Mutations in an antibody Fv directed at the bacterial ribonuclease VapC

Target, VapC: MTGSAARTHLLDGNVLVALVVPEHVHHLPARSWFRGAPSFATSPTVQGTLLRLLLRSGSGITQARQVLASVVAHARHEQWLDDLSYSDVELVHVIGHRQVTDAYLAQLARSRGGLVATFDGAFAQVAPDVAVLLPR

Starting Fv: VH: QITLKESGPTLVKPTQTLTLTCTFSGFSLDEDDVSVSWIRQPPGKALEWLALIYEDLIRLNNPSLKSRLTVTKDTSKNQVVLTMTNMDPVDTATYYCARSYRRNALDYWGQGTLVTVSS VL: DIQMTQSPSSLSTSVGDRVTITCRASQGISNYLAWYQQKPGKAPKLLIYEASSLQSGVASRFSGSGSGTDFTFTISSLQPEDVATYFCQQAKLHPLTFGQGTKLEIK

A model of the two together, with the target as the first chain:
Amino acid sequence: MTGSAARTHLLDGNVLVALVVPEHVHHLPARSWFRGAPSFATSPTVQGTLLRLLLRSGSGITQARQVLASVVAHARHEQWLDDLSYSDVELVHVIGHRQVTDAYLAQLARSRGGLVATFDGAFAQVAPDVAVLLPR
Amino acid sequence: QITLKESGPTLVKPTQTLTLTCTFSGFSLDEDDVSVSWIRQPPGKALEWLALIYEDLIRLNNPSLKSRLTVTKDTSKNQVVLTMTNMDPVDTATYYCARSYRRNALDYWGQGTLVTVSS
Amino acid sequence: DIQMTQSPSSLSTSVGDRVTITCRASQGISNYLAWYQQKPGKAPKLLIYEASSLQSGVASRFSGSGSGTDFTFTISSLQPEDVATYFCQQAKLHPLTFGQGTKLEIK
Repeated sequence: MTGSAARTHLLDGNVLVALVVPEHVHHLPARSWFRGAPSFATSPTVQGTLLRLLLRSGSGITQARQVLASVVAHARHEQWLDDLSYSDVELVHVIGHRQVTDAYLAQLARSRGGLVATFDGAFAQVAPDVAVLLPR
Repeated sequence: QITLKESGPTLVKPTQTLTLTCTFSGFSLDEDDVSVSWIRQPPGKALEWLALIYEDLIRLNNPSLKSRLTVTKDTSKNQVVLTMTNMDPVDTATYYCARSYRRNALDYWGQGTLVTVSS
Repeated sequence: DIQMTQSPSSLSTSVGDRVTITCRASQGISNYLAWYQQKPGKAPKLLIYEASSLQSGVASRFSGSGSGTDFTFTISSLQPEDVATYFCQQAKLHPLTFGQGTKLEIK
């Protein structure tokens, strides 16, 4: 019935980080959006981004894993697999190395009838069919 | 205005599970950007942080206690609940709940409850 | 885990004296350090947060300084009501960790 309102949002790496790092500049907007969202997803790609950032910022691996476990255990969380080959991803508009991951996440969302939540305006412009730009 | 209070059993036998409830008032766990932590203090010893709950999403436990700890909340009752399995005499301590703003220090504490673990 | 080492473990001094307690972290914690006062049978009371910021309602004779690994807590002029145990605590990483405490007494 309310298909687009009920569609699961894959979190891009920056949205996931903003949700779990209170000092992140976008923490409060991410939290406000998260309270209203019906369900959300993460994949190993974005989970890896979270772990790398937490370690680079000085967290130990045990703490970083507990943060991730908290996310995965959330009642509204869906675990998505990275089950697409990059050979099947539309990459014709990718110019820079950072756009490669965005293209993959967009294709993953398309394959599941879902959306991607992002704070990145460029990502939202490149994949307007699935990327949702969150308020700042 | 801000208060926290611990409740639960004061005597527990070895191997039993401890359940403690922190009842608070004067703030919202979901809206005020705060966490609630559980901390214990064995008689005459240093404080030991056990676990926290932050917002809807984050729960962290002291890794030295591994899977013995579970922290849950009931927002409608303004409560946070600590469950600690397989109690041992070395776990005898005063147990506190306390709140903090994000990375800030623990600015409000409950009065504490002494839990004795013995046969 | 970050180890917090306090010095001294106990201290006996006179009313009006300046009191200094130190705390060392086993790795850098920037300014994520707090100081607490605990009286017998009572919960800890926050005095100083972020190494040097005085908590609301706390007397101005209490102060803190330091950054990185070495921190100092000072009572500028000891009062009789300051008899207590004092703790530092790092808030940089979880698990949060506390110093073992410094018991302060009056001669």

The site on VapC is mostly helical. One side holds V20, the loop residue P22, H27 and the basic residues R31 and R35, while the other runs from T62 through Q66, V67 and S70 to H74. The starting Fv spans both, mainly with CDR-H2. Binder residues carry H: for the heavy chain or L: for the light chain, and residues without a prefix belong to VapC. Numbering is sequential along each chain and follows no antibody scheme. All structures and effects described here are computed, and none is measured experimentally.

Step 1 makes H:E31→D in CDR-H1, which is predicted to be tolerated, with no real change from the start. The glutamate only grazes R31 and R35, whereas the shorter aspartate forms a salt bridge with R35, and H:Y54 gains packing against H27. The new ion pair may do little more than repay the cost of shedding water. The starting design remains the running best.

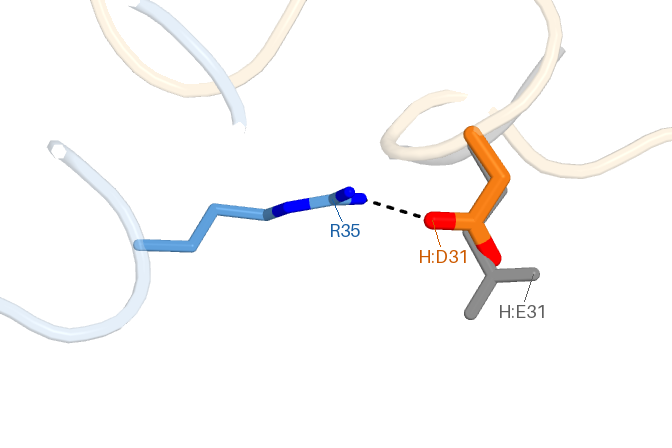
H:E31→D beside R35, with the old side chain in gray, the new one in orange and target residues in blue. Dashes in these pictures mark polar contacts in a single prediction; some don't hold up in repeat predictions, and the text doesn't count them.

In step 2, H:N61→Y in CDR-H2 is predicted to strengthen binding and is carried forward. Both residues hydrogen-bond to Q66 through the backbone, a contact that needs no particular side chain. Elsewhere, H:K66 comes to rest against Q66 and H:L57 loses its packing on F34. The benefit may be indirect, since the tyrosine's own contacts do not explain it.

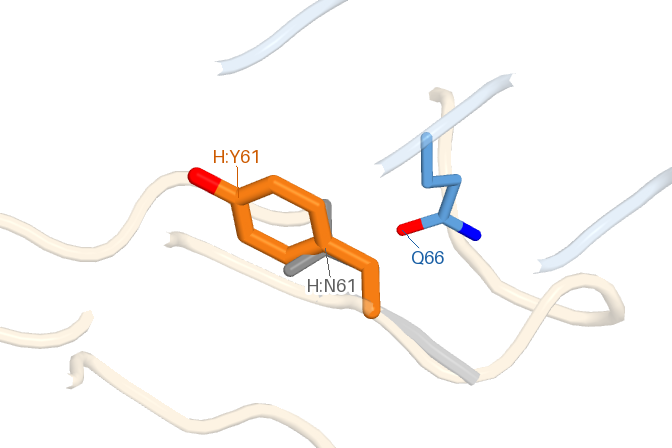
H:N61→Y, shown with target residue Q66.

Step 3 tries H:Y54→A, also in CDR-H2, and the modelled interaction gets much weaker. The tyrosine lies against P22 and hydrogen-bonds to H27, but the alanine variant cannot be placed reliably on the target. A methyl group is probably too small to reach this surface, and it offers no side-chain hydrogen bond. The mutation is dropped.

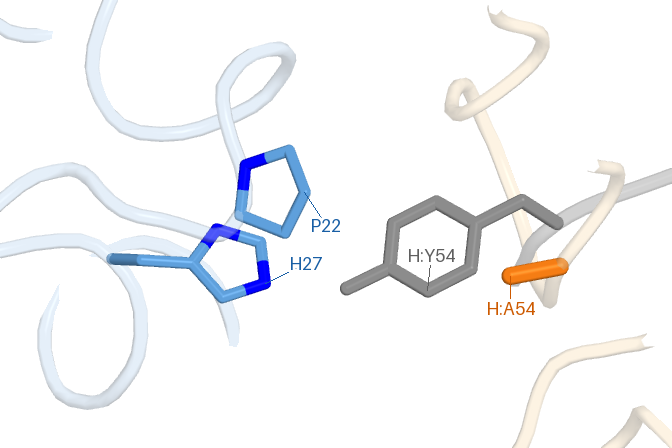
H:Y54→A, shown with P22 and H27 of VapC.

Step 4 combines H:Y54→G with H:Y61→P, a pair predicted to be severely damaging. No dependable binding arrangement emerges. Glycine removes the side chain that meets P22 and H27, while proline constrains the backbone and removes its amide hydrogen at a position that bonds to Q66. Either could be responsible, and the running best keeps both tyrosines.

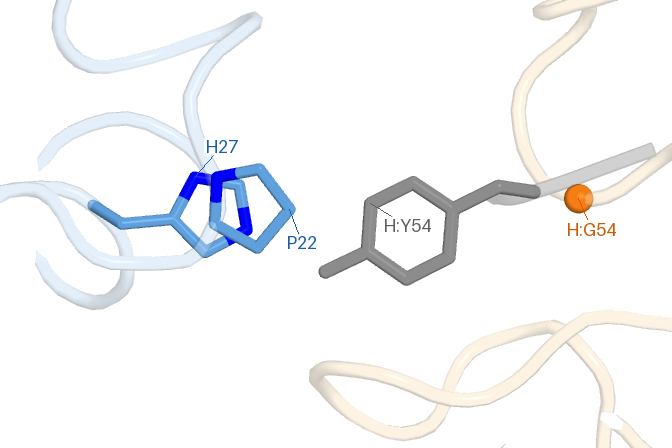
H:Y54→G near P22 and H27, with the variant overlaid on the earlier design's pose.

With H:R102→W in CDR-H3, step 5 is predicted to diminish binding. Tryptophan packs against P22 as the arginine does, but the neighbouring H:R103 loses its own contact with that proline. The rigid indole may crowd a loop that accommodates a flexible side chain more easily. The arginine stays.

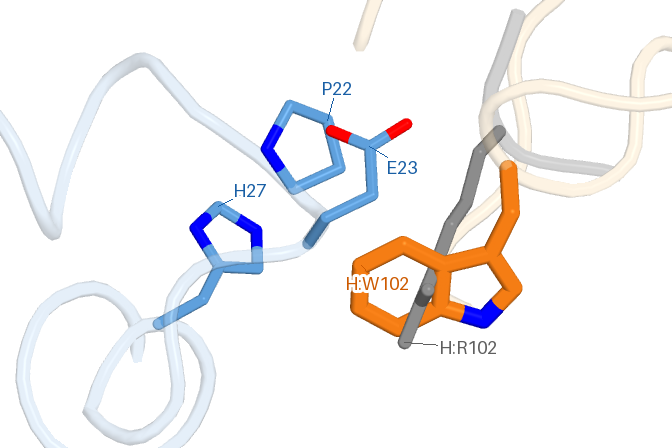
H:R102→W, with target residues P22, E23 and H27.

Step 6 introduces H:Y54→R, which is predicted to be advantageous and joins H:N61→Y in the running best. Arginine keeps the packing on P22 but gives up the hydrogen bond to H27. Around it, H:D30 gains a backbone hydrogen bond to R31, and H:D32 settles against L28 and forms a salt bridge with R31. In exchange, H:D33 loses its salt bridge to R31, H:L57 leaves V71 and H:R102 leaves P22. A long, flexible side chain may cover the proline while letting the acidic CDR-H1 sit more favorably against the basic helix.

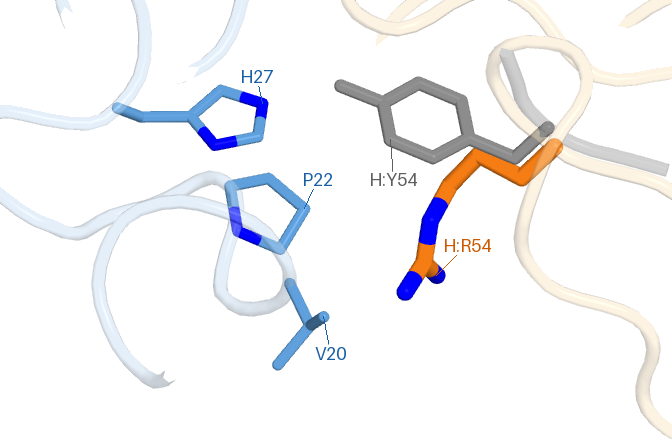
H:Y54→R among V20, P22 and H27 of the target.

Step 7 pairs H:R59→I with the reversion H:Y61→N, and the modelled interaction gets stronger. Isoleucine preserves the backbone hydrogen bond to S70. Asparagine loses the packing that the tyrosine makes on Q66 in the step 6 design, but its backbone bonding takes in Q63 as well as Q66. The β-branched isoleucine might steady an extended stretch of CDR-H2, although neither mutation can be credited separately. Both are carried forward alongside H:R54.

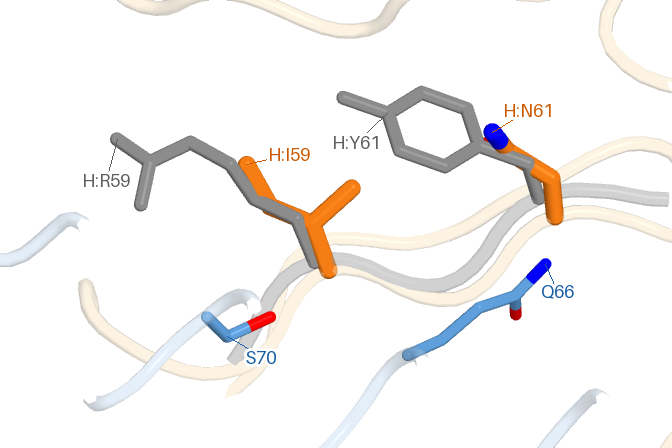
H:R59→I and H:Y61→N, with target residues Q66 and S70.

In step 8, H:L60→H is predicted to weaken binding greatly. This CDR-H2 leucine rests against Q66, and with histidine in its place the Fv has no convincing position on VapC. The flat, polar ring probably substitutes poorly for an aliphatic side chain lying between the residues that bond to S70 and Q66. The leucine is retained.

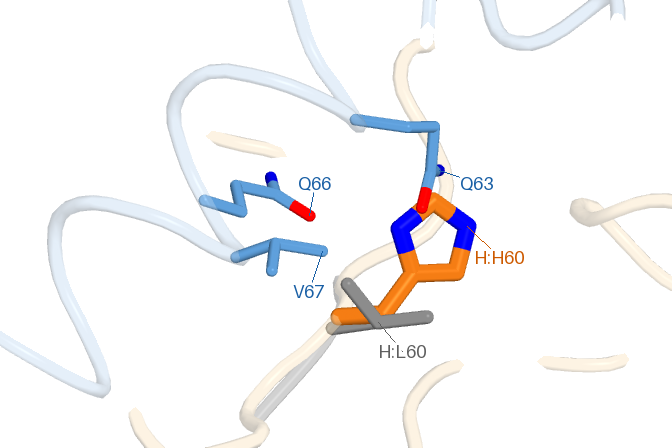
H:L60→H near Q63, Q66 and V67, with the variant superimposed on the earlier design's pose.

Step 9 makes H:R54→L and H:L57→V together, and the result is predicted to be highly damaging. In the running best, H:R54 hydrogen-bonds to the backbone of V20 and covers P22, while H:L57 lies against L19 and H74. The variant docks differently: H:L54 meets L53 and R56, and H:V57 meets H24 and V25, pairing backbone to backbone with V25. Shortening both side chains may undermine the original fit, but their separate effects are unknown. Neither is kept.

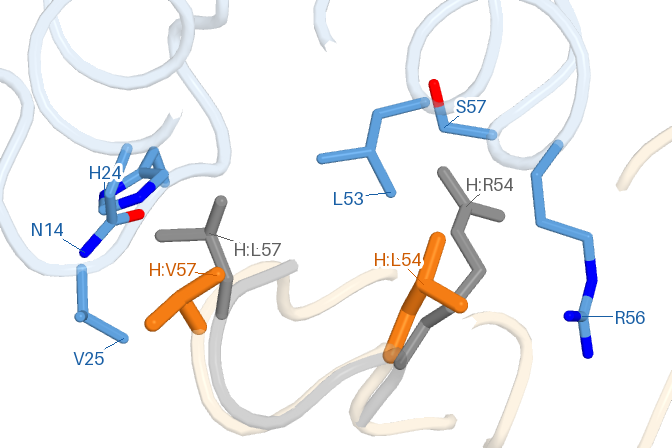
H:R54→L and H:L57→V near H24, V25, L53 and R56, with the old binder overlaid on the new pose.

Step 10 tests H:R54→W, and the modelled interaction gets far weaker. The indole packs against V20, P22 and H27, and H:L57 gains contact with F34. However, the hydrogen bond to the V20 backbone disappears, as does the salt bridge from H:D32 to R31. Broader packing apparently cannot replace these polar contacts, and the running best keeps arginine.

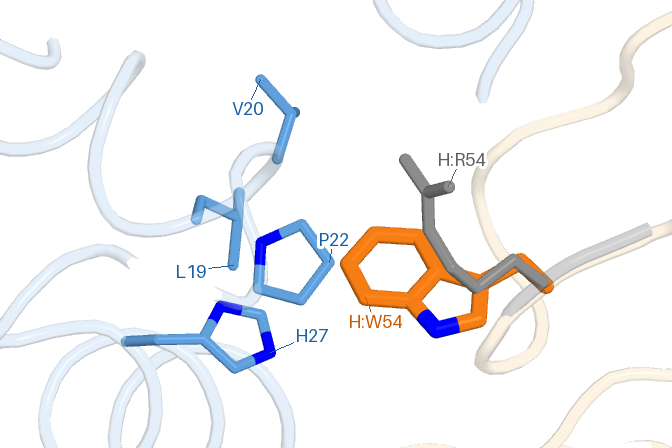
H:R54→W, with L19, V20, P22 and H27 of VapC.

The mutations of step 11, H:D30→E and H:E55→Q, are predicted to diminish binding sharply. H:D30 makes backbone hydrogen bonds to R31 and R35, which the longer glutamate merely brushes. H:Q55 keeps the hydrogen bonds to H27 and R31 and the packing on R31, but being neutral it loses the salt bridge. R31 also loses H:D32 as an ionic partner and gains H:D56. Disruption of this charged network is a likely cause, though it cannot be assigned to one mutation. Both are discarded.

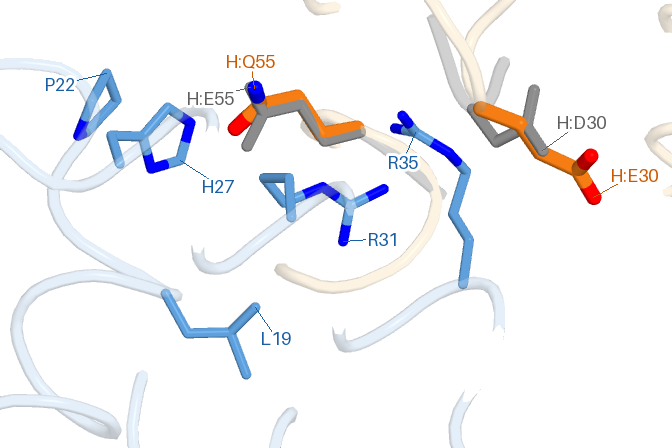
H:D30→E and H:E55→Q, with target residues including H27, R31 and R35.

Step 12 brings H:I58→F to CDR-H2 and is predicted to be very damaging. Isoleucine sits against V20 and V67, linking the two sides of the site. Phenylalanine instead meets F34, S70, V71 and H74, and the Fv shifts. H:D32 loses L28 and R31, and H:D30 loses its bond to R31. New contacts from H:D33 to L28, H:V34 to R31 and H:R54 to the L19 backbone do not compensate. The ring seems too large for the original niche, and the mutation is set aside.

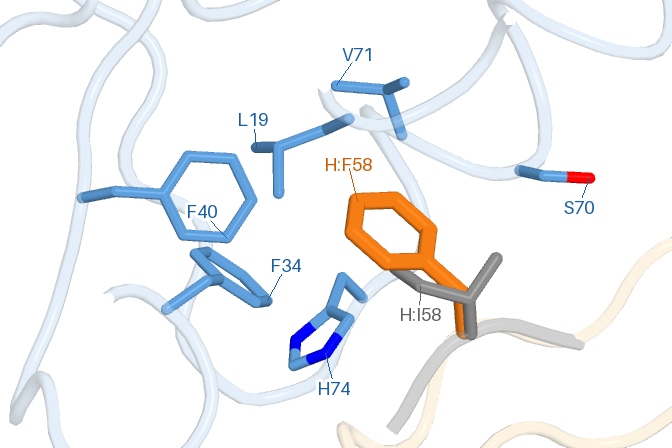
H:I58→F near F34, S70, V71 and H74, with the old binder superimposed on the new pose.

At the same position, step 13 tries H:I58→H, which is predicted to weaken binding severely. The model finds no trustworthy placement, so there are no new contacts to compare. Histidine is polar as well as flat, and presumably suits the nonpolar V20 and V67 less well than a branched hydrocarbon does. Isoleucine remains.

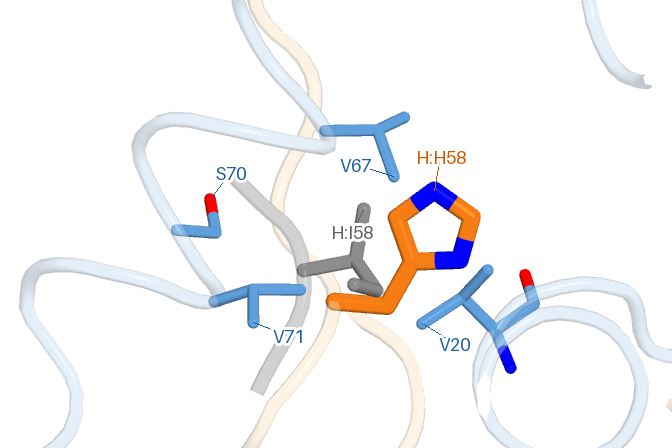
H:I58→H, with target residues V20, V67, S70 and V71.

Step 14 joins H:E55→D with L:H94→K in CDR-L3, and the modelled interaction gets much weaker. Aspartate retains the salt bridge, packing and backbone hydrogen bond with R31 but no longer bonds to H27. On the light chain, histidine and lysine alike only skim Q63. The contacts suggest that the shorter acid lacks the necessary reach, although an effect of the lysine cannot be excluded. The running best is unchanged.

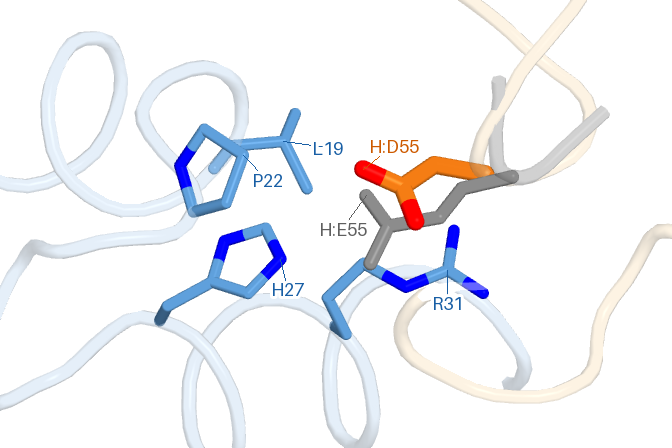
H:E55→D, shown with L19, P22, H27 and R31 of the target.

In step 15, H:I59→K is predicted to diminish binding greatly. The backbone hydrogen bond to S70 survives, and the differences lie elsewhere. H:D32 loses its salt bridges with R31 and R35 and H:E55 loses its bond to H27, while H:E31 gains a backbone bond to R31 and H:L57 gains packing on F34 and V71. Positive charge alone is an unlikely explanation, since earlier running bests carry arginine here, and the local contacts do not show why the effect spreads. Lysine is not adopted.

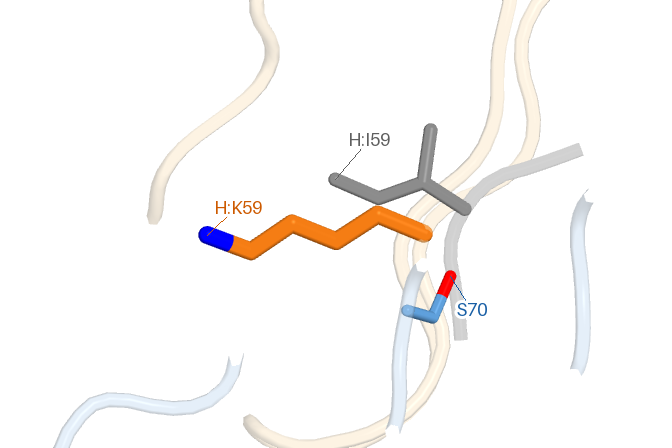
H:I59→K beside target residue S70.

Step 16 makes H:E55→G, which is predicted to be strongly damaging. Glutamate hydrogen-bonds to H27 and holds R31 through charge, packing and a backbone bond, whereas glycine hardly reaches R31. H:D32 also loses its salt bridge with R35. Removing the side chain probably costs a central anchor and may loosen the loop as well, so glutamate stays.

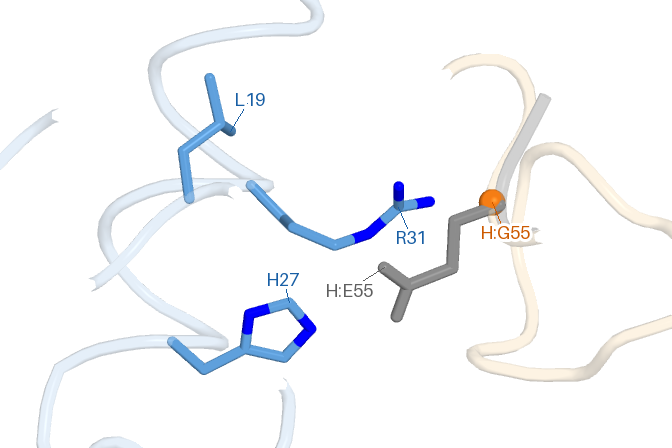
H:E55→G, with L19, H27 and R31 of VapC.

The best design overall is the one from step 7, which is predicted to bind far better than the start and has a confidently modelled interface. Because H:N61 is restored, it differs from the starting Fv only by H:Y54→R and H:R59→I.

Final Fv: VH: QITLKESGPTLVKPTQTLTLTCTFSGFSLDEDDVSVSWIRQPPGKALEWLALIREDLIILNNPSLKSRLTVTKDTSKNQVVLTMTNMDPVDTATYYCARSYRRNALDYWGQGTLVTVSS VL: DIQMTQSPSSLSTSVGDRVTITCRASQGISNYLAWYQQKPGKAPKLLIYEASSLQSGVASRFSGSGSGTDFTFTISSLQPEDVATYFCQQAKLHPLTFGQGTKLEIK

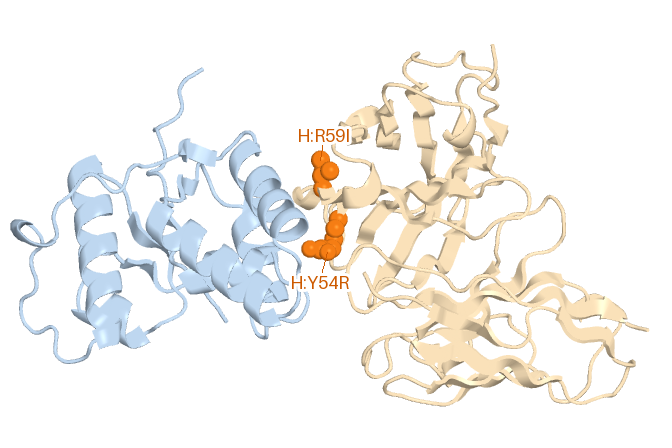
The whole final complex, with VapC in pale blue, the Fv in pale orange and the side chains that differ from the start as orange spheres.

The predictions favor a binder that lays CDR-H2 across the site and presents acids to the basic helix. H:E55 appears to supply both the charge for R31 and the length for H27. H:D32 pairs with R31 and R35 and rests on L28, supported by backbone bonds from H:D30, and several poorly ranked variants lose an H:D32 salt bridge. Beside V20 and P22, H:R54 is the preferred residue, offering reach, flexibility and hydrogen bonding. Tyrosine is workable there, while alanine and tryptophan fare very badly.

Across the rest of the site, the predictions favor medium-sized aliphatic side chains: H:L57 against L19 and H74, H:I58 against V20 and V67, and H:L60 against Q66. H:I59 and H:N61, favored as a pair, bond through the backbone to the helix bearing Q63, Q66 and S70, and H:P63 and L:L93 add packing on T62 and G58 respectively. The models argue against phenylalanine or histidine in place of H:I58, histidine for H:L60, lysine for H:I59, tryptophan for H:R102 and removal of the H:E55 side chain. They also disfavor extra packing that comes at the expense of the polar network around H27, R31 and R35.